# Reshaping a nanobody against a Phytophthora effector

The target was an RxLR effector protein, or possibly one domain of it, from the plant pathogen Phytophthora parasitica.

Target sequence: MFSSSVSKAASKKYLRNSDIYDKMLPDNSKYLETLAVWKTQEYSIGKVERAMKKLDRDSDEITYITNGYKAFLESGNVRLK

Its site was a largely helical surface mixing hydrophobic and polar side chains. The binder was a 125-residue nanobody that approached it with all three complementarity-determining loops (CDRs).

Starting nanobody: QVQLVESGGGVVQPGRSLRLSCAASGSTFIILNMGWYRQAPGKQRELVASIFPFRSYTNYADSVKGRFTISRDNSKNTMYLQMNSLKPEDTAVYYCYAVILEDLIRYGSGEYAYWGQGTQVTVSS

Residues are numbered sequentially along each chain, not by an antibody scheme. Every structure and every effect on binding described here was computed, not measured. Each step modified the current lead, meaning the best design up to that point.

## Step 1: N33Y and V99I

Together, N33Y and V99I were predicted to bind worse than the starting design. Binder Asn33 in CDR1 had hydrogen-bonded to target Asn28, which binder Val99 in CDR3 only grazed. The variant could not be placed reliably, leaving the cause uncertain, although a bulky tyrosine may have suited that polar contact poorly.

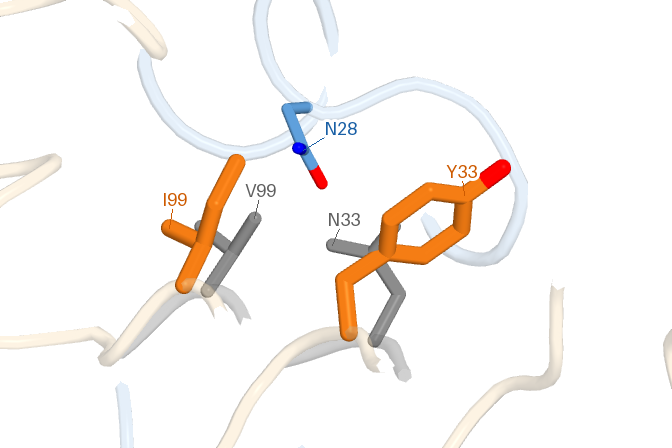
N33Y and V99I near target Asn28, with old side chains gray, new ones orange and target residues blue. Each close-up shows one of several predicted models, with close polar atoms joined by dashes; a bond that most other predictions lack is treated as absent in the text.

## Step 2: F52K

Against the target, F52K performed better in the predictions and became the current lead. In CDR2, Phe52 had rested against target Pro26 and Asn28. Lysine lay along target Leu25 and Pro26 and hydrogen-bonded to Asn28 and Tyr64. Its hydrocarbon stem probably preserved packing while its amine supplied hydrogen bonds that phenylalanine could not.

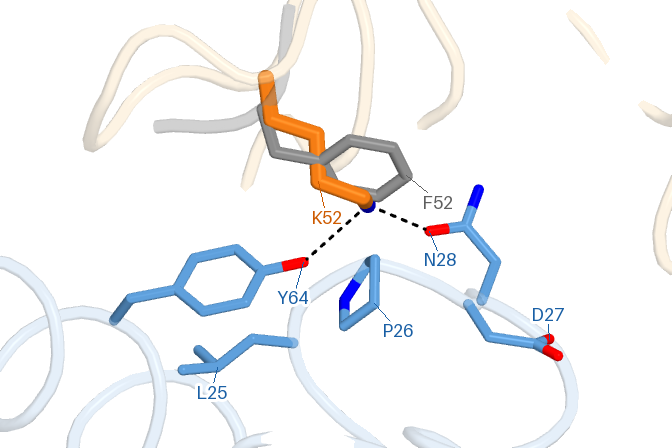
F52K with target Leu25, Pro26, Asp27, Asn28 and Tyr64.

## Step 3: L32G and G110D

The variant with L32G and G110D was predicted to bind more tightly than the current lead and was carried forward. Binder Leu32 had packed against target Asn28, Tyr31 and Tyr64, whereas glycine only brushed Tyr64. In CDR3, Gly110 had made no lasting contact, but aspartate packed against and hydrogen-bonded to target Asn28.

The pose shifted: binder Leu101 reached target Tyr64 and Asn67, and binder Ile105 reached Gly68. Hydrogen bonds from binder Asn33 to target Asn28 and binder Lys52 to target Tyr64 disappeared. Removing bulk may have let CDR3 settle closer, but neither replacement can be credited alone.

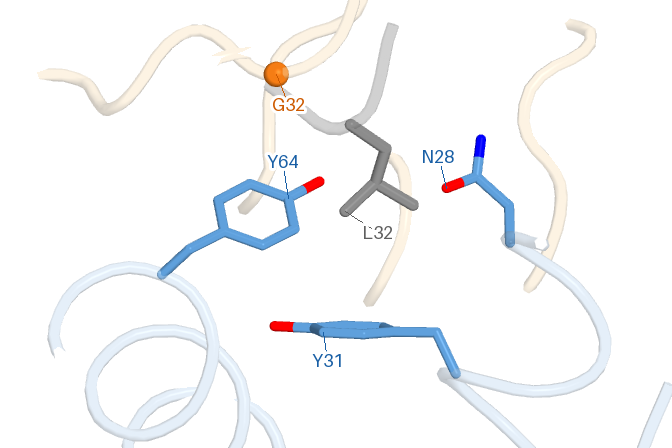
L32G with target Asn28, Tyr31 and Tyr64.

## Step 4: G32L, R55Y and L104F

Against the current lead, G32L with R55Y and L104F lost on predicted binding. Binder Leu32 recovered its old contacts, and the hydrogen bonds lost in step 3 returned. Binder Tyr55 traded arginine's salt bridge with target Asp58 for packing on Leu25 and Glu61. Binder Phe104 kept target Asn28 and Leu32 but exchanged Tyr31 for Ser29. Meanwhile, binder Leu101 left target Tyr64 and Asn67, suggesting that positions 32 and 101 competed for space.

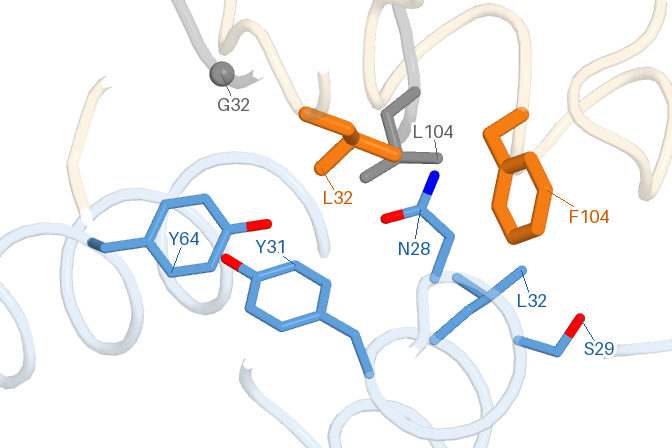
L104F and G32L with target Asn28, Ser29, Tyr31, Leu32 and Tyr64.

## Step 5: I105Y

I105Y came out far worse than the current lead in modelled binding. In CDR3, Ile105 had covered target Gly68, Ala71 and Phe72, where the small glycine and alanine leave room for a nonpolar partner. Tyrosine instead met target Lys81 in a different pose, perhaps because its long, hydroxyl-tipped ring fitted the original patch badly.

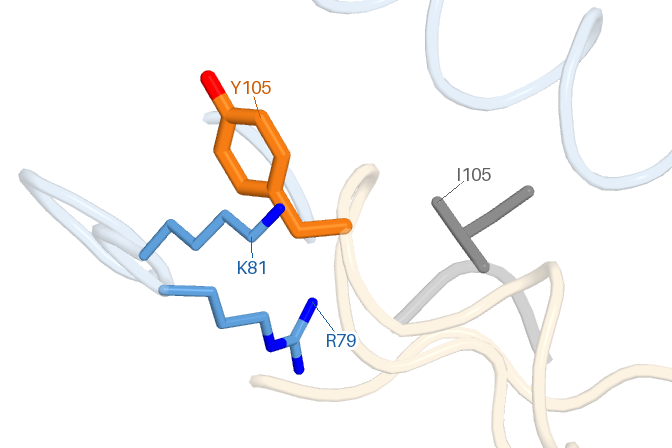
I105Y near target Arg79 and Lys81, with the old binder laid onto the new pose.

## Step 6: P53V

P53V was predicted to outperform the current lead and took its place. Proline and valine both packed against target Tyr64 from CDR2, so the differences lay elsewhere. Binder Ile30 gained contact with Tyr64, and binder Asn33 regained its hydrogen bond to target Asn28. Releasing proline's backbone constraint may have helped the neighboring loops settle.

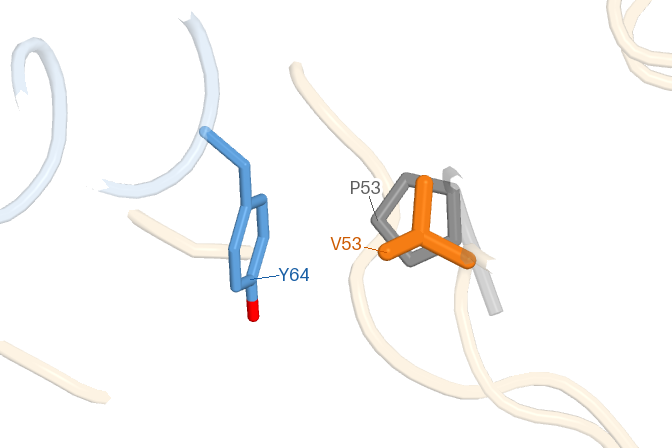
P53V beside target Tyr64.

## Step 7: R106N

R106N was expected to bind about as tightly as the current lead, which stayed unchanged. In CDR3, Arg106 had no persistent partner, and asparagine only skimmed target Ser75 and Asn77. This position seemed peripheral.

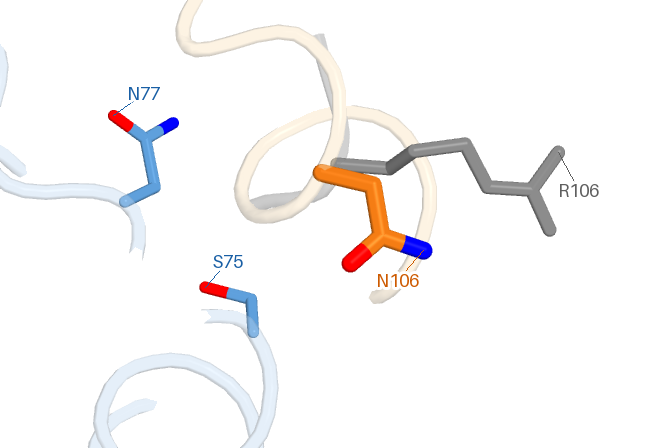
R106N near target Ser75 and Asn77.

## Step 8: N33H, L104F and I105F

The combination of N33H, L104F and I105F lost to the current lead on computed binding. Binder His33 kept the hydrogen bond to target Asn28, and binder Phe104 kept leucine's partners. Binder Phe105 extended its packing to target Tyr31 and Leu35, with backbone hydrogen bonds to Ser75 and Asn77.

However, the pose moved. Binder Ile30 lost target Tyr64 and Asn67, while binder Lys52 left Pro26 and gained contacts with Asn28 and Tyr64. Local gains from larger side chains may have been paid for across the interface.

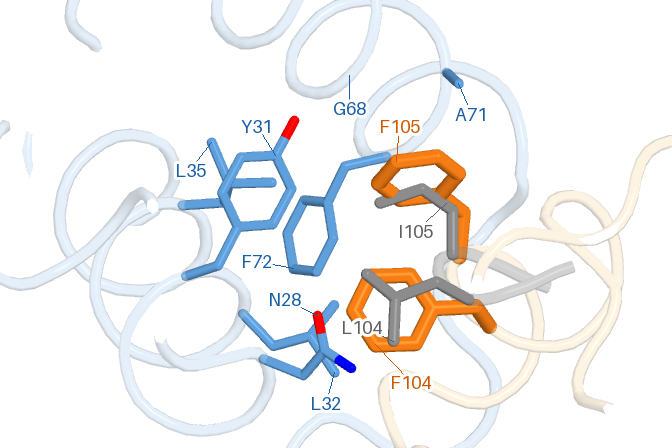
I105F and L104F with target Asn28, Tyr31, Leu32, Leu35, Gly68, Ala71 and Phe72.

## Step 9: F54I and E111D

F54I with E111D roughly matched the current lead in computed binding and was not kept. Binder Ile54 touched target Leu25, Asp60, Glu61 and Tyr64 just as phenylalanine had, so an aromatic ring appeared unnecessary. Neither acid at binder position 111 engaged the target steadily, and binder Val53 lost contact with Tyr64.

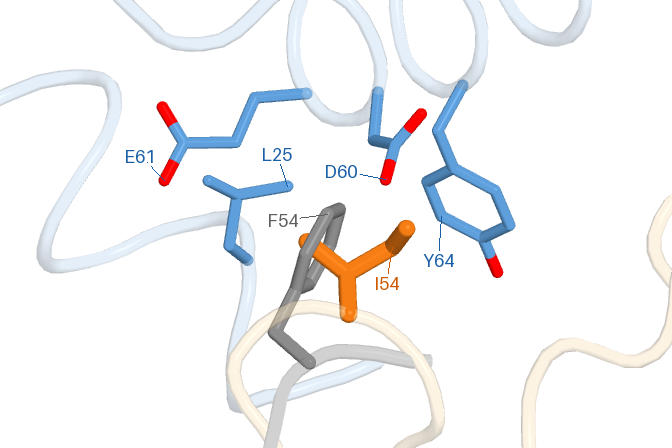
F54I with target Leu25, Asp60, Glu61 and Tyr64.

## Step 10: L101Q and I105L

The L101Q and I105L variant was predicted to perform far worse than the current lead. Binder Leu101 had nestled among target Tyr31, Tyr64, Asn67 and Gly68. Glutamine hydrogen-bonded to Tyr31 and the Tyr64 backbone but packed only on Tyr64 and Gly68. Binder Leu105 lost target Ala71. The new hydrogen bonds may not have repaid the cost of burying an amide, though either replacement could have been responsible.

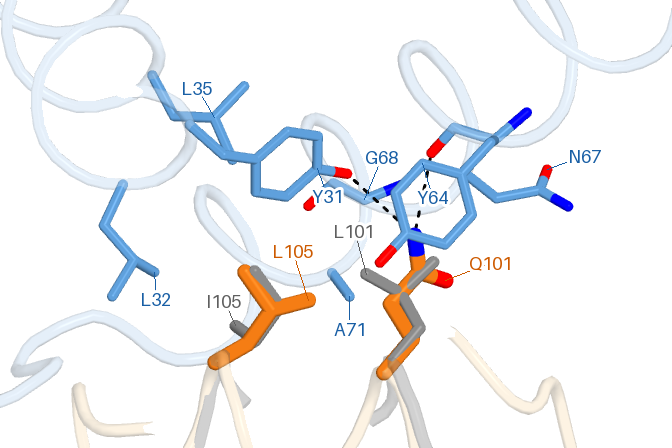
I105L and L101Q with target Tyr31, Leu32, Leu35, Tyr64, Asn67, Gly68 and Ala71.

## Step 11: I30L

I30L was on par with the current lead in predicted binding and was set aside. In CDR1, leucine packed on target Tyr64 and Asn67 as isoleucine had, suggesting that either shape served. Binder Val53 slipped from target Tyr64, and binder Tyr57 from Leu25, without evident cost.

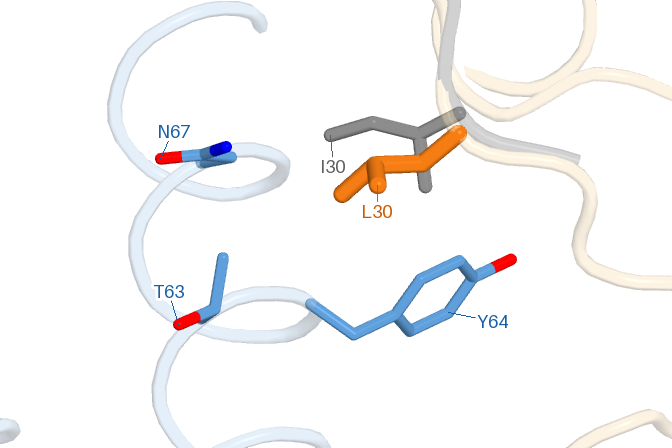
I30L with target Thr63, Tyr64 and Asn67.

## Step 12: I30L, L101Y and S109V

Against the current lead, I30L with L101Y and S109V lost heavily on modelled binding. No dependable pose emerged. I30L had been neutral alone, and binder Ser109 had only grazed target Leu32. Suspicion therefore fell on binder Tyr101, which may have crowded target Tyr31 and Tyr64, although S109V could not be excluded.

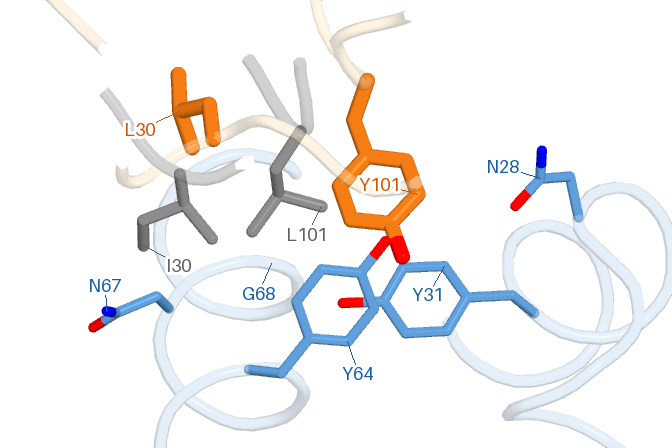
L101Y and I30L laid onto the earlier pose, with target Asn28, Tyr31, Tyr64, Asn67 and Gly68.

## Step 13: I105N

I105N was computed to be far worse than the current lead. Isoleucine's fit against target Gly68, Ala71 and Phe72 gave way to a complex with no trustworthy arrangement. Asparagine is similar in size but polar, so this patch probably needed hydrophobic character as well as a suitable shape.

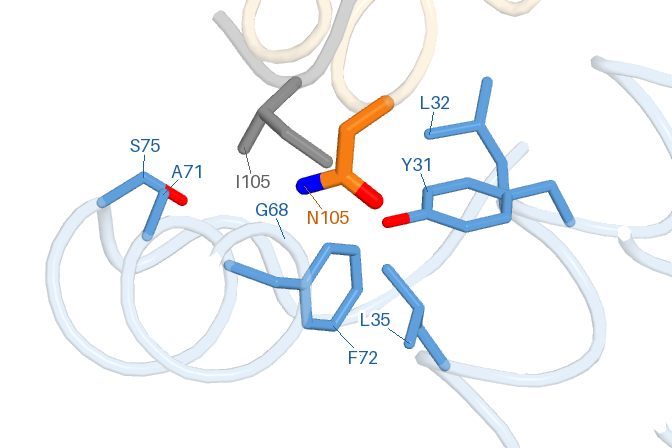
I105N laid onto the earlier pose, with target Tyr31, Leu32, Leu35, Gly68, Ala71, Phe72 and Ser75.

## Step 14: G32Y

G32Y performed far worse than the current lead in the predictions. Binder Gly32 had only brushed target Tyr64, and with tyrosine the nanobody found no convincing placement. The space vacated by binder Leu32 was probably no longer free to take a large ring.

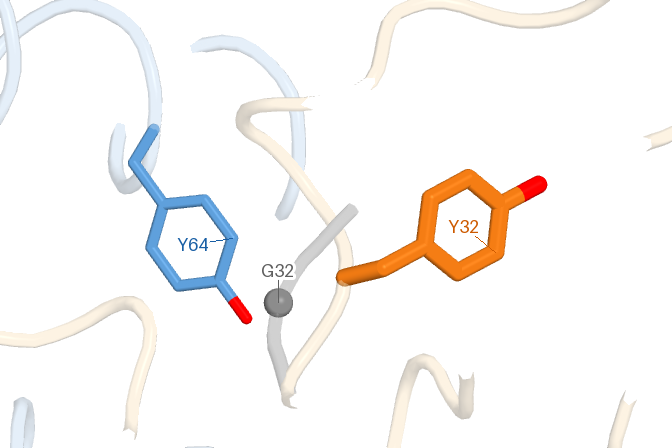
G32Y laid onto the earlier pose, beside target Tyr64.

## Step 15: F54Y and D110S

F54Y with D110S was expected to bind far more loosely than the current lead. Binder Tyr54 abandoned target Leu25, Asp60, Glu61 and Tyr64 and packed on Asp58 instead. Binder Ser110 retained the hydrogen bond to target Asn28 but lost aspartate's packing. The added hydroxyl may have displaced the ring, but the two effects could not be separated.

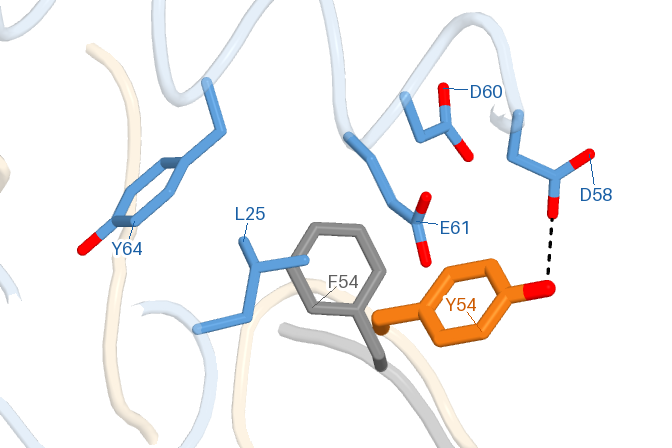
F54Y with target Leu25, Asp58, Asp60, Glu61 and Tyr64.

## Step 16: G32I and L104V

G32I with L104V lost to the current lead on predicted binding by a wide margin. The pose was too uncertain to read new contacts. Isoleucine may have crowded the space near target Tyr64, while valine may have been too short to reproduce binder Leu104's packing on target Asn28, Tyr31 and Leu32.

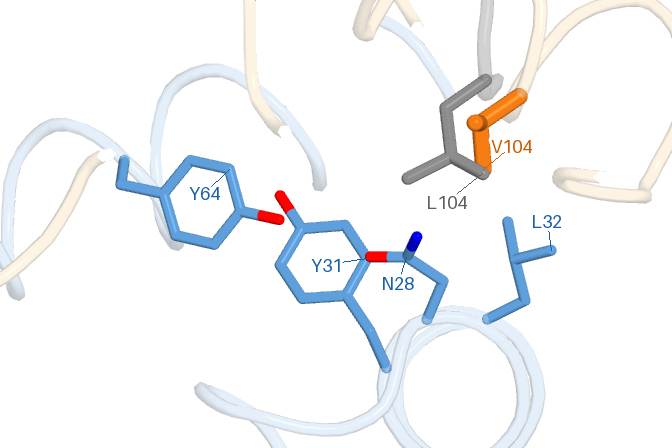
L104V with target Asn28, Tyr31, Leu32 and Tyr64.

## Step 17: F54I, R55G and S56G

F54I with R55G and S56G improved predicted binding and became the current lead. Binder Ile54 kept target Asp60, Glu61 and Tyr64 but lost Leu25, and binder Val53 left Tyr64. Binder positions 55 and 56 made no stable contact before or after. The contacts did not explain the gain. Since F54I had appeared in a tie in step 9, the glycines may have helped by relaxing the CDR2 turn.

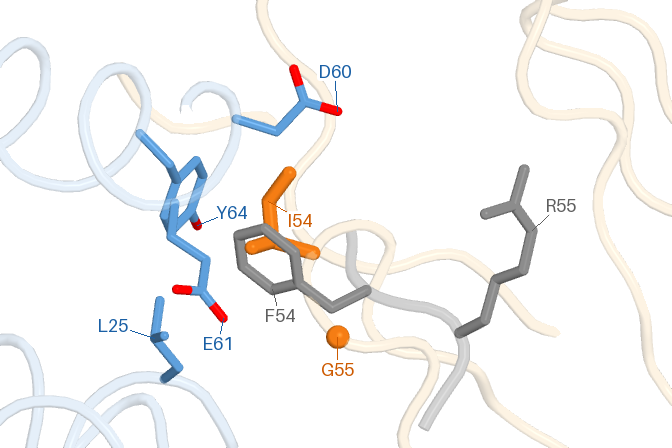
F54I and R55G with target Leu25, Asp60, Glu61 and Tyr64.

## Step 18: L104Y and I105W

L104Y with I105W was modelled as far worse than the current lead. Binder Leu104 and Ile105 had covered the surface from target Tyr31 and Leu32 to Ala71 and Phe72. With large aromatics at both positions, no reliable complex was found, plausibly because they overfilled that surface.

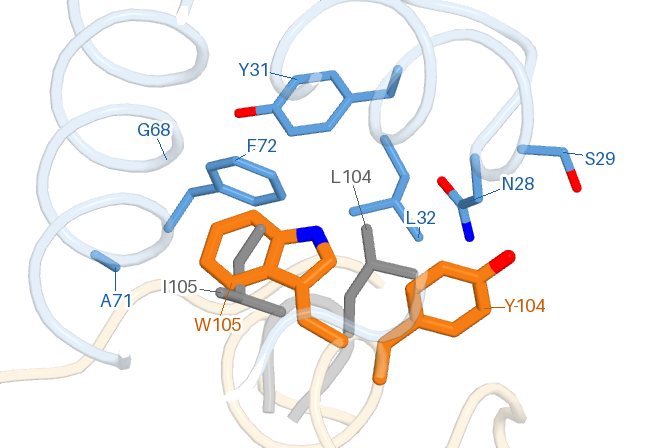
I105W and L104Y with target Asn28, Ser29, Tyr31, Leu32, Gly68, Ala71 and Phe72.

## What the target wanted from a binder

The best design came from step 17 and carried L32G, F52K, P53V, F54I, R55G, S56G and G110D. It had a confidently modelled interface and was predicted to bind far better than the starting nanobody.

Final nanobody: QVQLVESGGGVVQPGRSLRLSCAASGSTFIIGNMGWYRQAPGKQRELVASIKVIGGYTNYADSVKGRFTISRDNSKNTMYLQMNSLKPEDTAVYYCYAVILEDLIRYGSDEYAYWGQGTQVTVSS

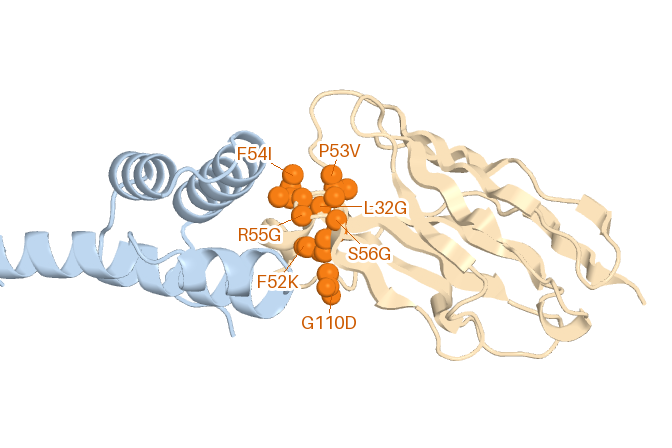
The whole final complex, with the target pale blue, the binder pale orange and side chains that differ from the start as orange spheres.

The predictions favored medium-sized aliphatic side chains in CDR3. Binder Leu101 sat among target Tyr31, Tyr64, Asn67 and Gly68, binder Leu104 against Asn28, Tyr31 and Leu32, and binder Ile105 over Gly68, Ala71 and Phe72. They also favored polar partners for target Asn28, supplied by binder Asn33, Lys52 and Asp110.

Around target Tyr64, the predictions accepted isoleucine or leucine at binder position 30 and phenylalanine or isoleucine at 54, while binder Tyr57 covered target Leu25 and Pro26. The preferred design had valine at position 53 and glycines at 32, 55 and 56, none of them making a firm contact.

The clearest things to avoid were tyrosine at binder position 32 and tyrosine or asparagine at 105, each predicted to be very damaging alone. Every variant that altered binder position 33, 101 or 104, or placed tyrosine at 54, also fared worse, though always alongside other replacements.